# Designing a minibinder for ribosomal protein bL17

The target is the large ribosomal subunit protein bL17 from Mycoplasmatota.

Target sequence: MANPKQLFRRNSEWWNHVERSLVTDVIIHSEITTTLERAKRIKSKIDKMIALGKINTLSSRRQAIKYLINKPSKDPKKDAVQYLFSVVAPKYKDRNGGYTRIIKVANRKGDNAKMAIIQLV

Starting binder sequence: DRDFREASREITRDFRQSVRNSRAERGSLEQLRLINERFIENMRDVIKLYIEDIRQGRPGGRERERERERERERDHHHH

The two are predicted to dock like this:
């Protein structure tokens, strides 16, 4: 068994991967339905990704490439990063932050989890 | 240079993984063509930004140019 710090990092890696996937899905599809807790956790990360897309430098693109999951967007000729930089971020050129909102919805029946829609504004 | 190398490496790694996934799921030739097209565009975007950095004298670009040459700030990159 790895030392305790390595175990904590592996758990954090699981959550980081889940968060990256959720952030990517919101960028690509403009909204997702997820748990309220997950929506709150990813809100700032989505705002950061859109800010990087607005900056559009080599450094900002490298950071987005490293974070977003490589998958096709709604435009099959663009992946998530390309979609962020060419489609999503330009929509927000006149806004400084606050690119998402969270809308609480009905609890999930199976486990009564608090659910929310997180969407691009 | 560092941002360019990392971005290029990540784009290439993602490309190879996408090809492997497409073959594993017996993806169509059209799927493969789109994977290639997205890869080429990603690399083109990164190269364009890199060239802009060089032309505007940004540190990364200047460091690489200086490194292939020799003299202007020798003590910064000779180890």
């Amino acid at each position: 068994m790895a030392n305790p710090k390595q175990l904590f990092r592996r758990n954090s890696e699981w959550w980081n991967h889940v968060e990256r996937s959720l952030v990517t899905d919101v960028i690509i599809h403009s909204e997702i339905t997820t748990t309220l807790e997950r929506a709150k956790r990813i809100k700032s990360k989505i705002d950061k990704m859109i800010a990087l897309g607005k900056i559009n430098t080599l450094s900002s693109r490298r950071q987005a490439i490293k974070y977003l999951i490589n998958k096709p967007s709604k435009d099959p000729k663009k992946d998530a990063v390309q979609y962020l930089f060419s489609v999503v971020a330009p929509k927000y050129k006149d806004r400084n932050g606050g690119y998402t909102r969270i809308i609480k919805v009905a609890n999930r029946k199976g486990d009564n989890a608090k659910m929310a829609i997180i969407q691009l504004v | 240079d560092r941002d360019f190398r990392e971005a290029s490496r990540e784009i290439t790694r993602d490309f190879r993984q996408s090809v492997r996934n497409s073959r594993a799921e017996r993806g169509s030739l059209e799927q493969l063509r789109l994977i290639n097209e997205r890869f080429i565009e990603n690399m083109r975007d990164v190269i364009k930004l890199y060239i802009e950095d060089i032309r505007q004298g940004r540190p990364g670009g200047r460091e690489r140019e200086r490194e292939r040459e020799r003299e202007r700030e020798r003590d910064h990159h000779h180890h």

All structures and binding effects described here are computed predictions, not measurements.

## 1. D45S

Asp45, on the binder's second helix, lies against target Arg61 and forms a salt bridge with it. What does the swap D45S do?

Binding is predicted to stay about the same. Ser45 only grazes Arg61, suggesting that this salt bridge is dispensable. The starting design remains the template, the best design so far and the basis for the next variant.

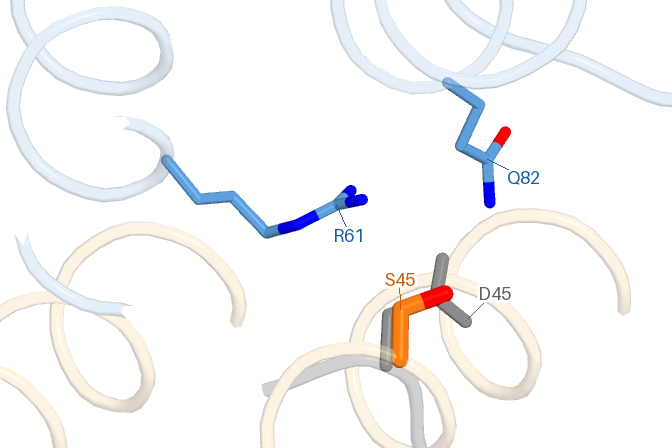
D45S beside target Arg61 and Gln82, with the old side chain gray, the new one orange and target residues blue. In every panel, a dashed line is a polar contact in that particular model; only those that persist from model to model count as bonds in the text.

## 2. R58D

Binder Arg58 sits in a loop and has no lasting contact with the target. What happens when R58D reverses its charge?

The prediction is essentially unchanged, and so the template stays. Asp58 makes no stable contact either, which probably explains why the charge matters little.

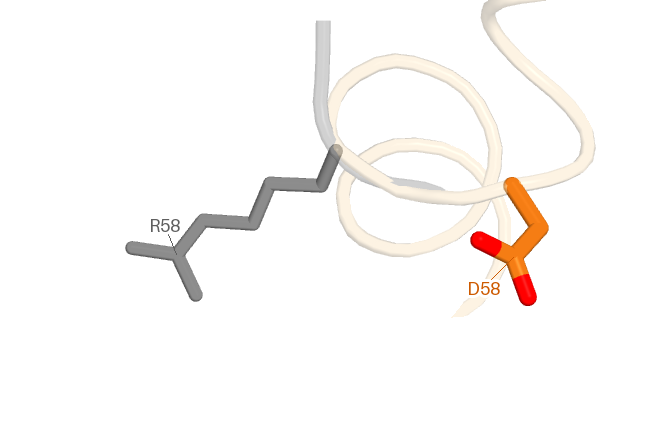
R58D, with the old binder laid onto the new pose and no target residue near enough to draw.

## 3. R38T

On the second helix, binder Arg38 rests against target Pro72, Lys77, Lys78 and Asp79. It hydrogen-bonds to the backbone of target Pro76, and its own backbone bonds to target Gln82. How does R38T fare?

This swap is predicted to impair binding severely, and the variant cannot be placed reliably on the target. Threonine is probably too short to reach along this target loop as arginine does.

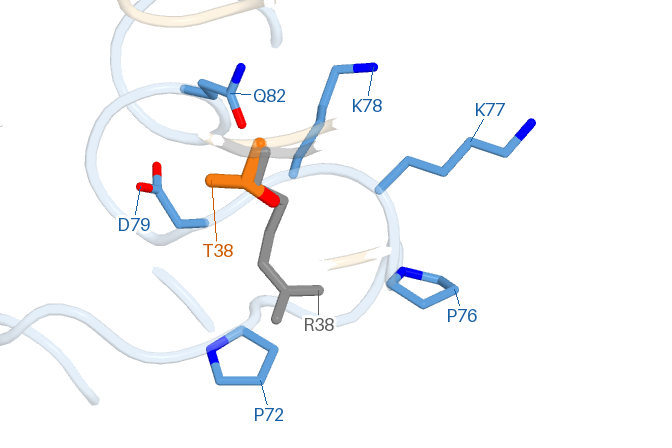
R38T with target Pro72, Pro76, Lys77, Lys78, Asp79 and Gln82.

## 4. L49D

Binder Leu49, further along the second helix, nestles against target Thr57, Leu58 and Arg61. What follows from L49D?

The model finds no convincing bound arrangement and predicts greatly impaired binding. A likely reason is that aspartate removes nonpolar surface and brings a charge that is costly to shield from water.

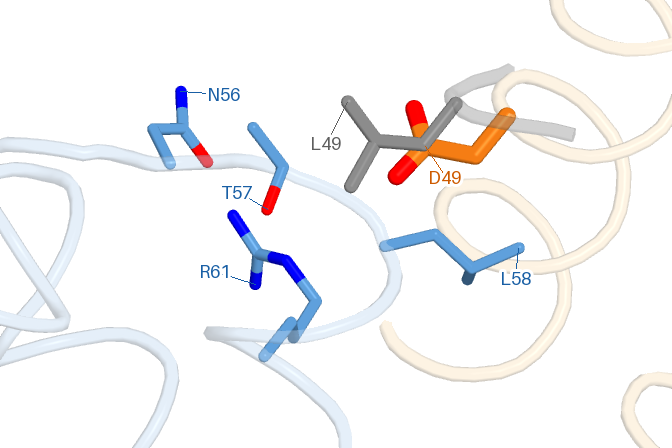
The L49D variant laid onto the template's pose, near target Asn56, Thr57, Leu58 and Arg61.

## 5. R38L

The template's Arg38 stretches along the target loop from Pro72 to Asp79. What if R38L puts a hydrophobic side chain there?

Leucine is predicted to impair binding sharply, leaving the binder's position uncertain. Nonpolar bulk alone seems unable to replace arginine's reach and its hydrogen bond to the target backbone.

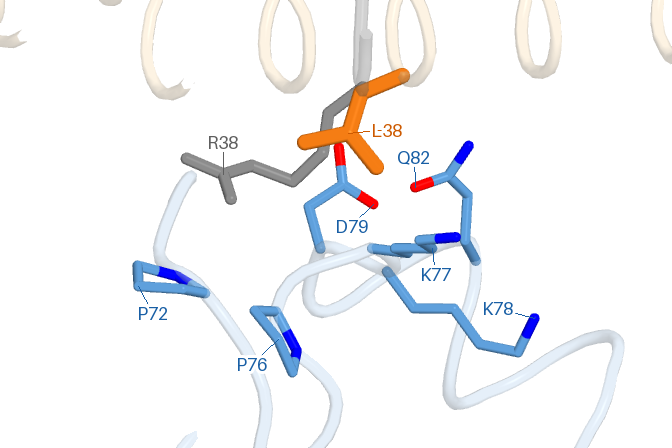
R38L among target Pro72, Pro76, Lys77, Lys78, Asp79 and Gln82.

## 6. R38E

Binder Arg38 touches both signs of charge on the target, in Lys77, Lys78 and Asp79. How does the acidic swap R38E perform?

Predicted binding is heavily impaired, and no dependable pose emerges. Glutamate may repel Asp79, but since neutral replacements also fare badly, the loss of arginine's length, charge and hydrogen-bond donors is the broader explanation.

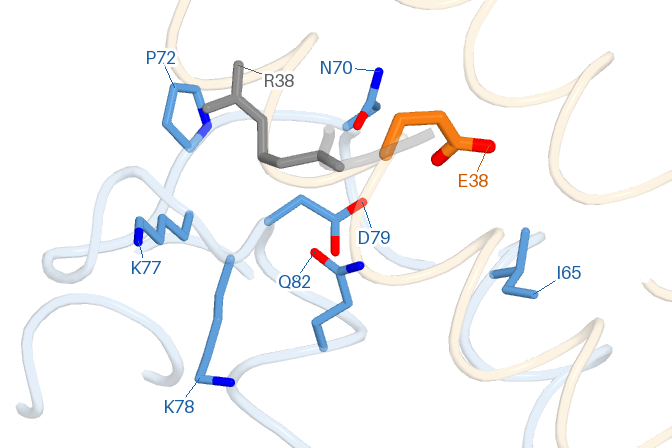
The R38E variant laid onto the template's pose, with target residues including Pro72, Lys77, Lys78 and Asp79.

## 7. D3Y

Early in the first helix, binder Asp3 contacts target Leu58, Ser59 and Arg62, forming a salt bridge with the last. What is the effect of D3Y?

The swap is predicted to impair binding strongly. Tyr3 keeps Leu58 and Ser59 but loses Arg62, as does binder Ala7. The large ring may keep this end of the helix from settling against the target.

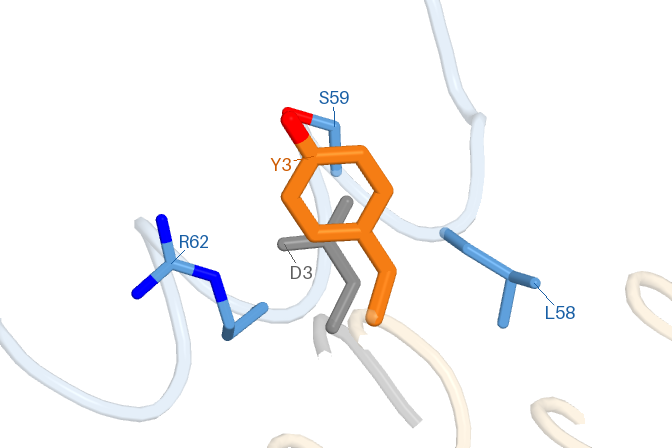
D3Y beside target Leu58, Ser59 and Arg62.

## 8. D3E

Binder Asp3 pairs its negative charge with target Arg62. What happens when D3E lengthens the side chain by one carbon?

Little changes in predicted binding, so the template keeps aspartate. Glu3 preserves the salt bridge and the contacts with target Leu58, Ser59 and Arg62, presumably because it can flex into the same space.

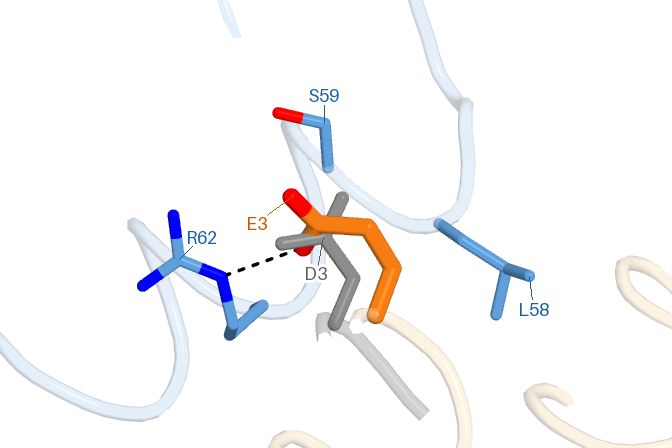
D3E beside target Leu58, Ser59 and Arg62.

## 9. N42Q

Binder Asn42, on the second helix, hydrogen-bonds to target Asp79 and leans on target Gln82. How does the longer amide of N42Q compare?

It is predicted to impair binding. Gln42 still touches Gln82 but loses the bond to Asp79. The extra carbon probably moves the amide out of position, a reminder that hydrogen bonds depend on geometry.

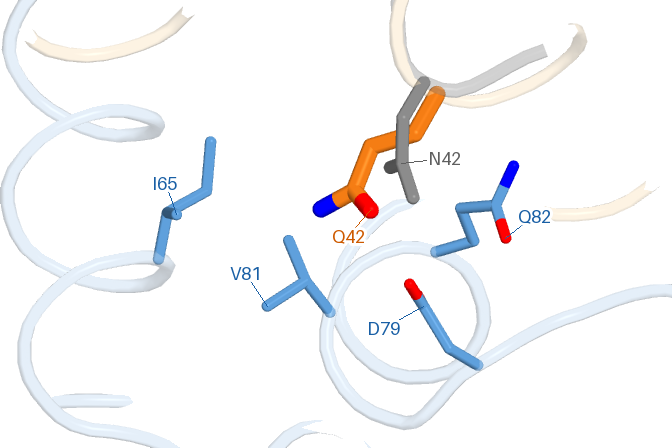
N42Q with target Ile65, Asp79, Val81 and Gln82.

## 10. E6Q

On the first helix, binder Glu6 lies against target Arg62 in a salt bridge. What comes of removing its charge with E6Q?

The variant is predicted to bind about as well as the template and is not carried forward. Gln6 stays against Arg62 and hydrogen-bonds to it, so a neutral partner appears sufficient.

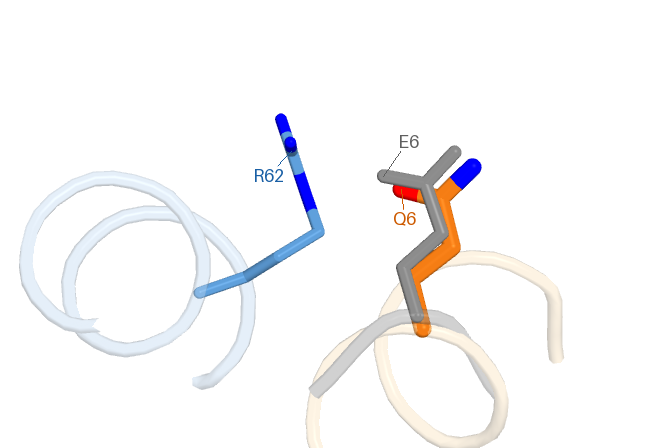
E6Q next to target Arg62.

## 11. D14Q

Binder Asp14, on the first helix, touches target Asn70 and hydrogen-bonds to it through its own backbone. What does D14Q do?

This swap is predicted to improve binding, and the variant becomes the template. Gln14 retains the Asn70 contacts and adds a hydrogen bond to the backbone of target Ile65. Glutamine is longer than aspartate and can donate to a backbone carbonyl, which plausibly explains the gain.

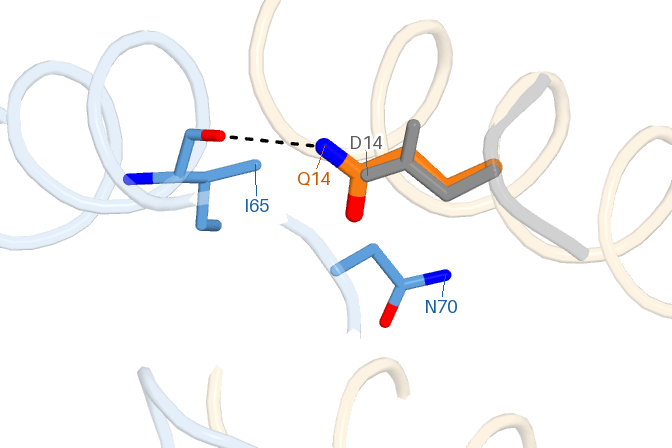
D14Q with target Ile65 and Asn70.

## 12. L49V

In this template, binder Leu49 rests on target Leu58 and Arg61. How does L49V, a smaller but still hydrophobic swap, fare?

Valine is predicted to impair binding greatly. It touches target Thr57 and Leu58 but not Arg61, and binder Asp45 also stops packing against Arg61. A new hydrogen bond from binder Asp53 to the Leu58 backbone does not compensate. Together with L49D, this suggests that the site needs leucine's reach as well as its nonpolar character.

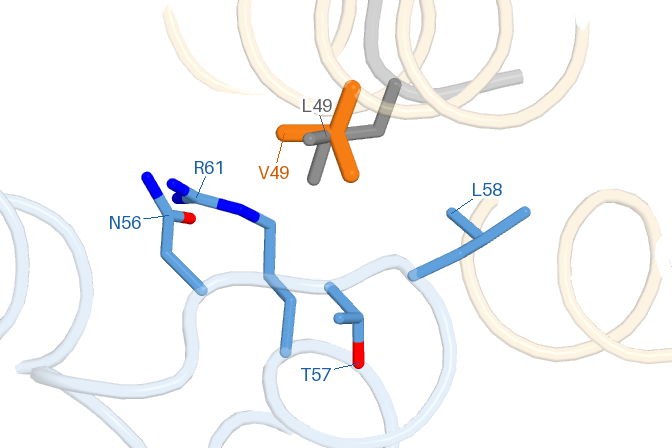
L49V near target Asn56, Thr57, Leu58 and Arg61.

## 13. D3V

Binder Asp3 still meets target Leu58 and Ser59 and forms its salt bridge with target Arg62. What if D3V makes it small and nonpolar?

Predicted binding holds roughly steady, and the template stays. Val3 touches the same residues without the salt bridge, while binder Asn42 gains a hydrogen bond to target Gln82. Tyrosine's problem therefore looks more like bulk than missing charge.

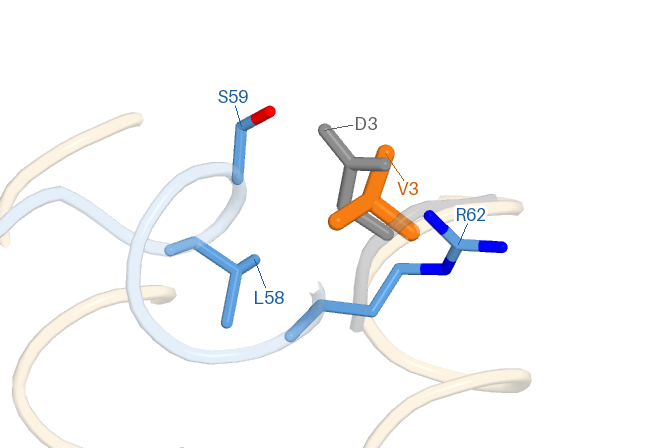
D3V beside target Leu58, Ser59 and Arg62.

## 14. I11T

Binder Ile11, on the first helix, presses against target Ile65. What results from the smaller, more polar side chain of I11T?

Binding is predicted to be badly impaired. Thr11 hardly reaches Ile65, and binder Arg38 loses contact with target Pro72. The paired isoleucines probably form a hydrophobic anchor that steadies nearby contacts.

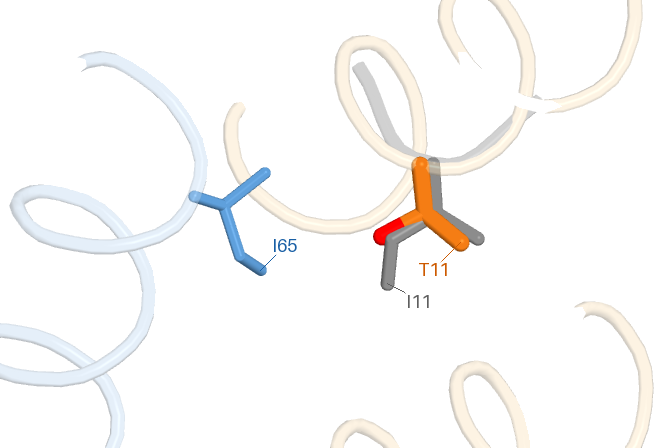
I11T next to target Ile65.

## 15. E6D

Binder Glu6 reaches target Arg62 to make a salt bridge. What happens when E6D shortens the acid?

The predicted effect is negligible, so glutamate stays. Asp6 touches Arg62 without the bridge, and binder Asn42 picks up a hydrogen bond to target Gln82. As with E6Q, the charge pair seems optional.

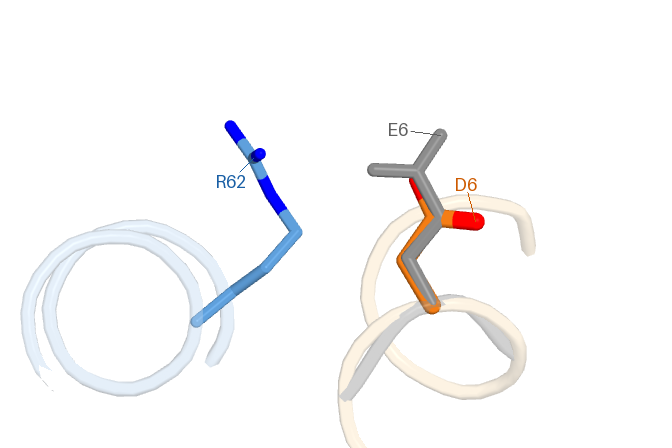
E6D next to target Arg62.

## 16. E10L

On the first helix, binder Glu10 lies against target Ile65. How does E10L compare?

Leucine is predicted to improve binding and joins D14Q in the template. Leu10 contacts both Ile65 and target Lys66. Elsewhere, binder Asn42 gains a hydrogen bond to target Gln82, and binder Glu6 loses its salt bridge to target Arg62. A nonpolar side chain likely suits Ile65 and the hydrocarbon stem of Lys66 better than an acid does.

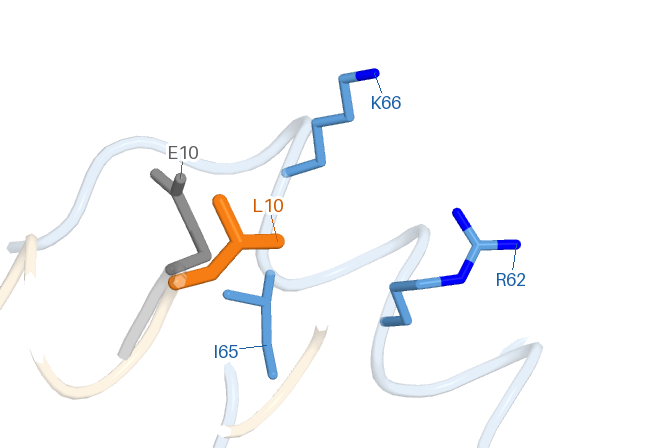
E10L with target Arg62, Ile65 and Lys66.

## 17. V46A

Binder Val46, on the second helix, only brushes target Leu58 and Arg61. What does trimming it with V46A do?

The swap is predicted to impair binding. Ala46 keeps just a faint contact with Leu58, and binder Ala7 no longer rests on target Arg62. Valine may fill space that helps position the helices, despite its light direct contact.

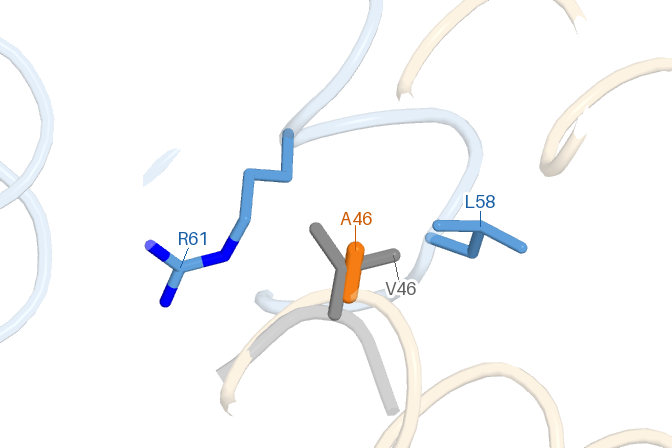
V46A near target Leu58 and Arg61.

## 18. E41G

Binder Glu41, also on the second helix, makes only glancing contact with target Gln82. What follows when E41G removes its side chain?

Predicted binding improves, and this variant becomes the template. Gly41 remains at the fringe of Gln82, while binder Asn42 loses its hydrogen bond to that residue. The contacts do not explain the gain.

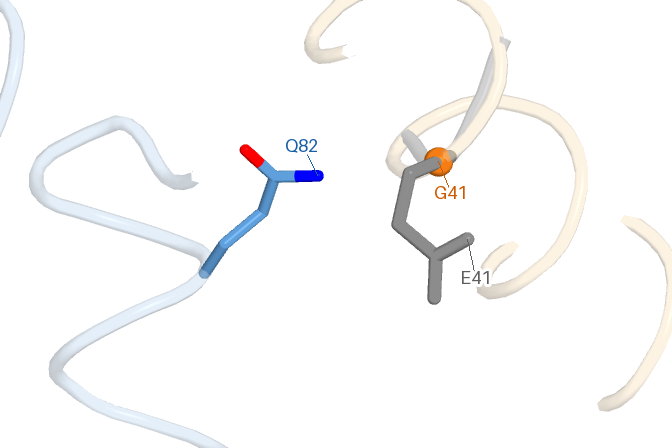
E41G next to target Gln82.

## 19. L34F

Binder Leu34, early in the second helix, sits against target Pro76 and Lys77. What does an aromatic ring do here, in L34F?

Binding is predicted to remain much the same, and the template keeps leucine. Phe34 touches the same residues, suggesting that this loop accepts either hydrophobic side chain.

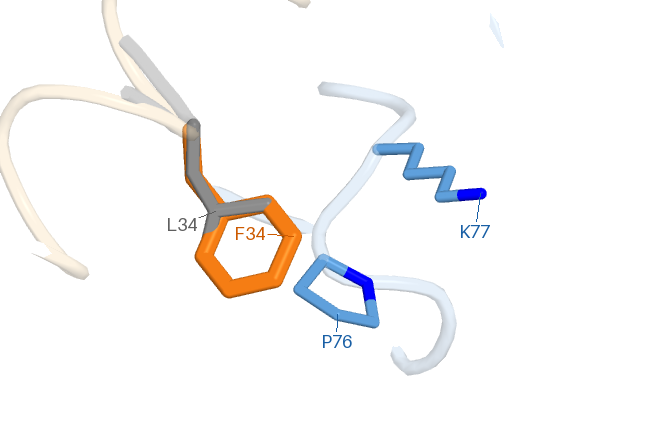
L34F beside target Pro76 and Lys77.

## What the target wants from a binder

The best design overall carries E10L+D14Q+E41G. Together these swaps are predicted to improve binding greatly over the start, and the interface is modelled with confidence.

Final binder sequence: DRDFREASRLITRQFRQSVRNSRAERGSLEQLRLINERFIGNMRDVIKLYIEDIRQGRPGGRERERERERERERDHHHH

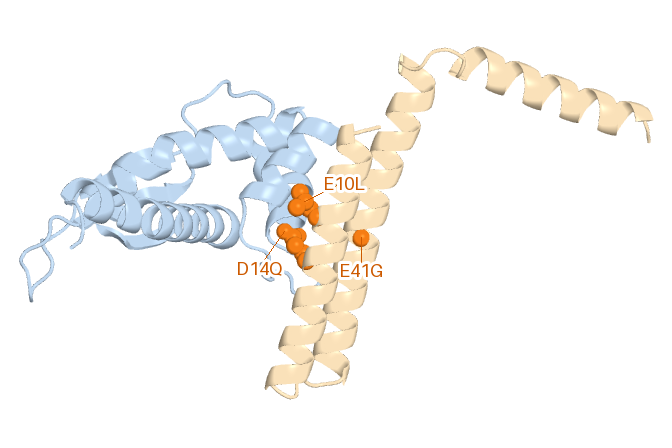
The whole final complex, with the target pale blue, the binder pale orange and side chains that differ from the start as orange spheres.

On the binder's first helix, the predictions favor hydrophobic Leu10 and Ile11 around target Ile65, with Gln14 bonding to that residue's backbone. On the second, they favor Arg38 along the target loop from Pro72 to Asp79, the short amide of Asn42 facing target Asp79, and Leu49 against target Leu58 and Arg61. They also prefer valine to alanine at binder position 46 and, for unclear reasons, glycine to glutamate at 41.

The salt bridges from binder positions 3, 6 and 45 each appear dispensable, and position 34 accepts leucine or phenylalanine. The predictions argue against a bulky ring at position 3, a longer amide at 42, smaller or more polar side chains at 11 and 49, and replacing Arg38.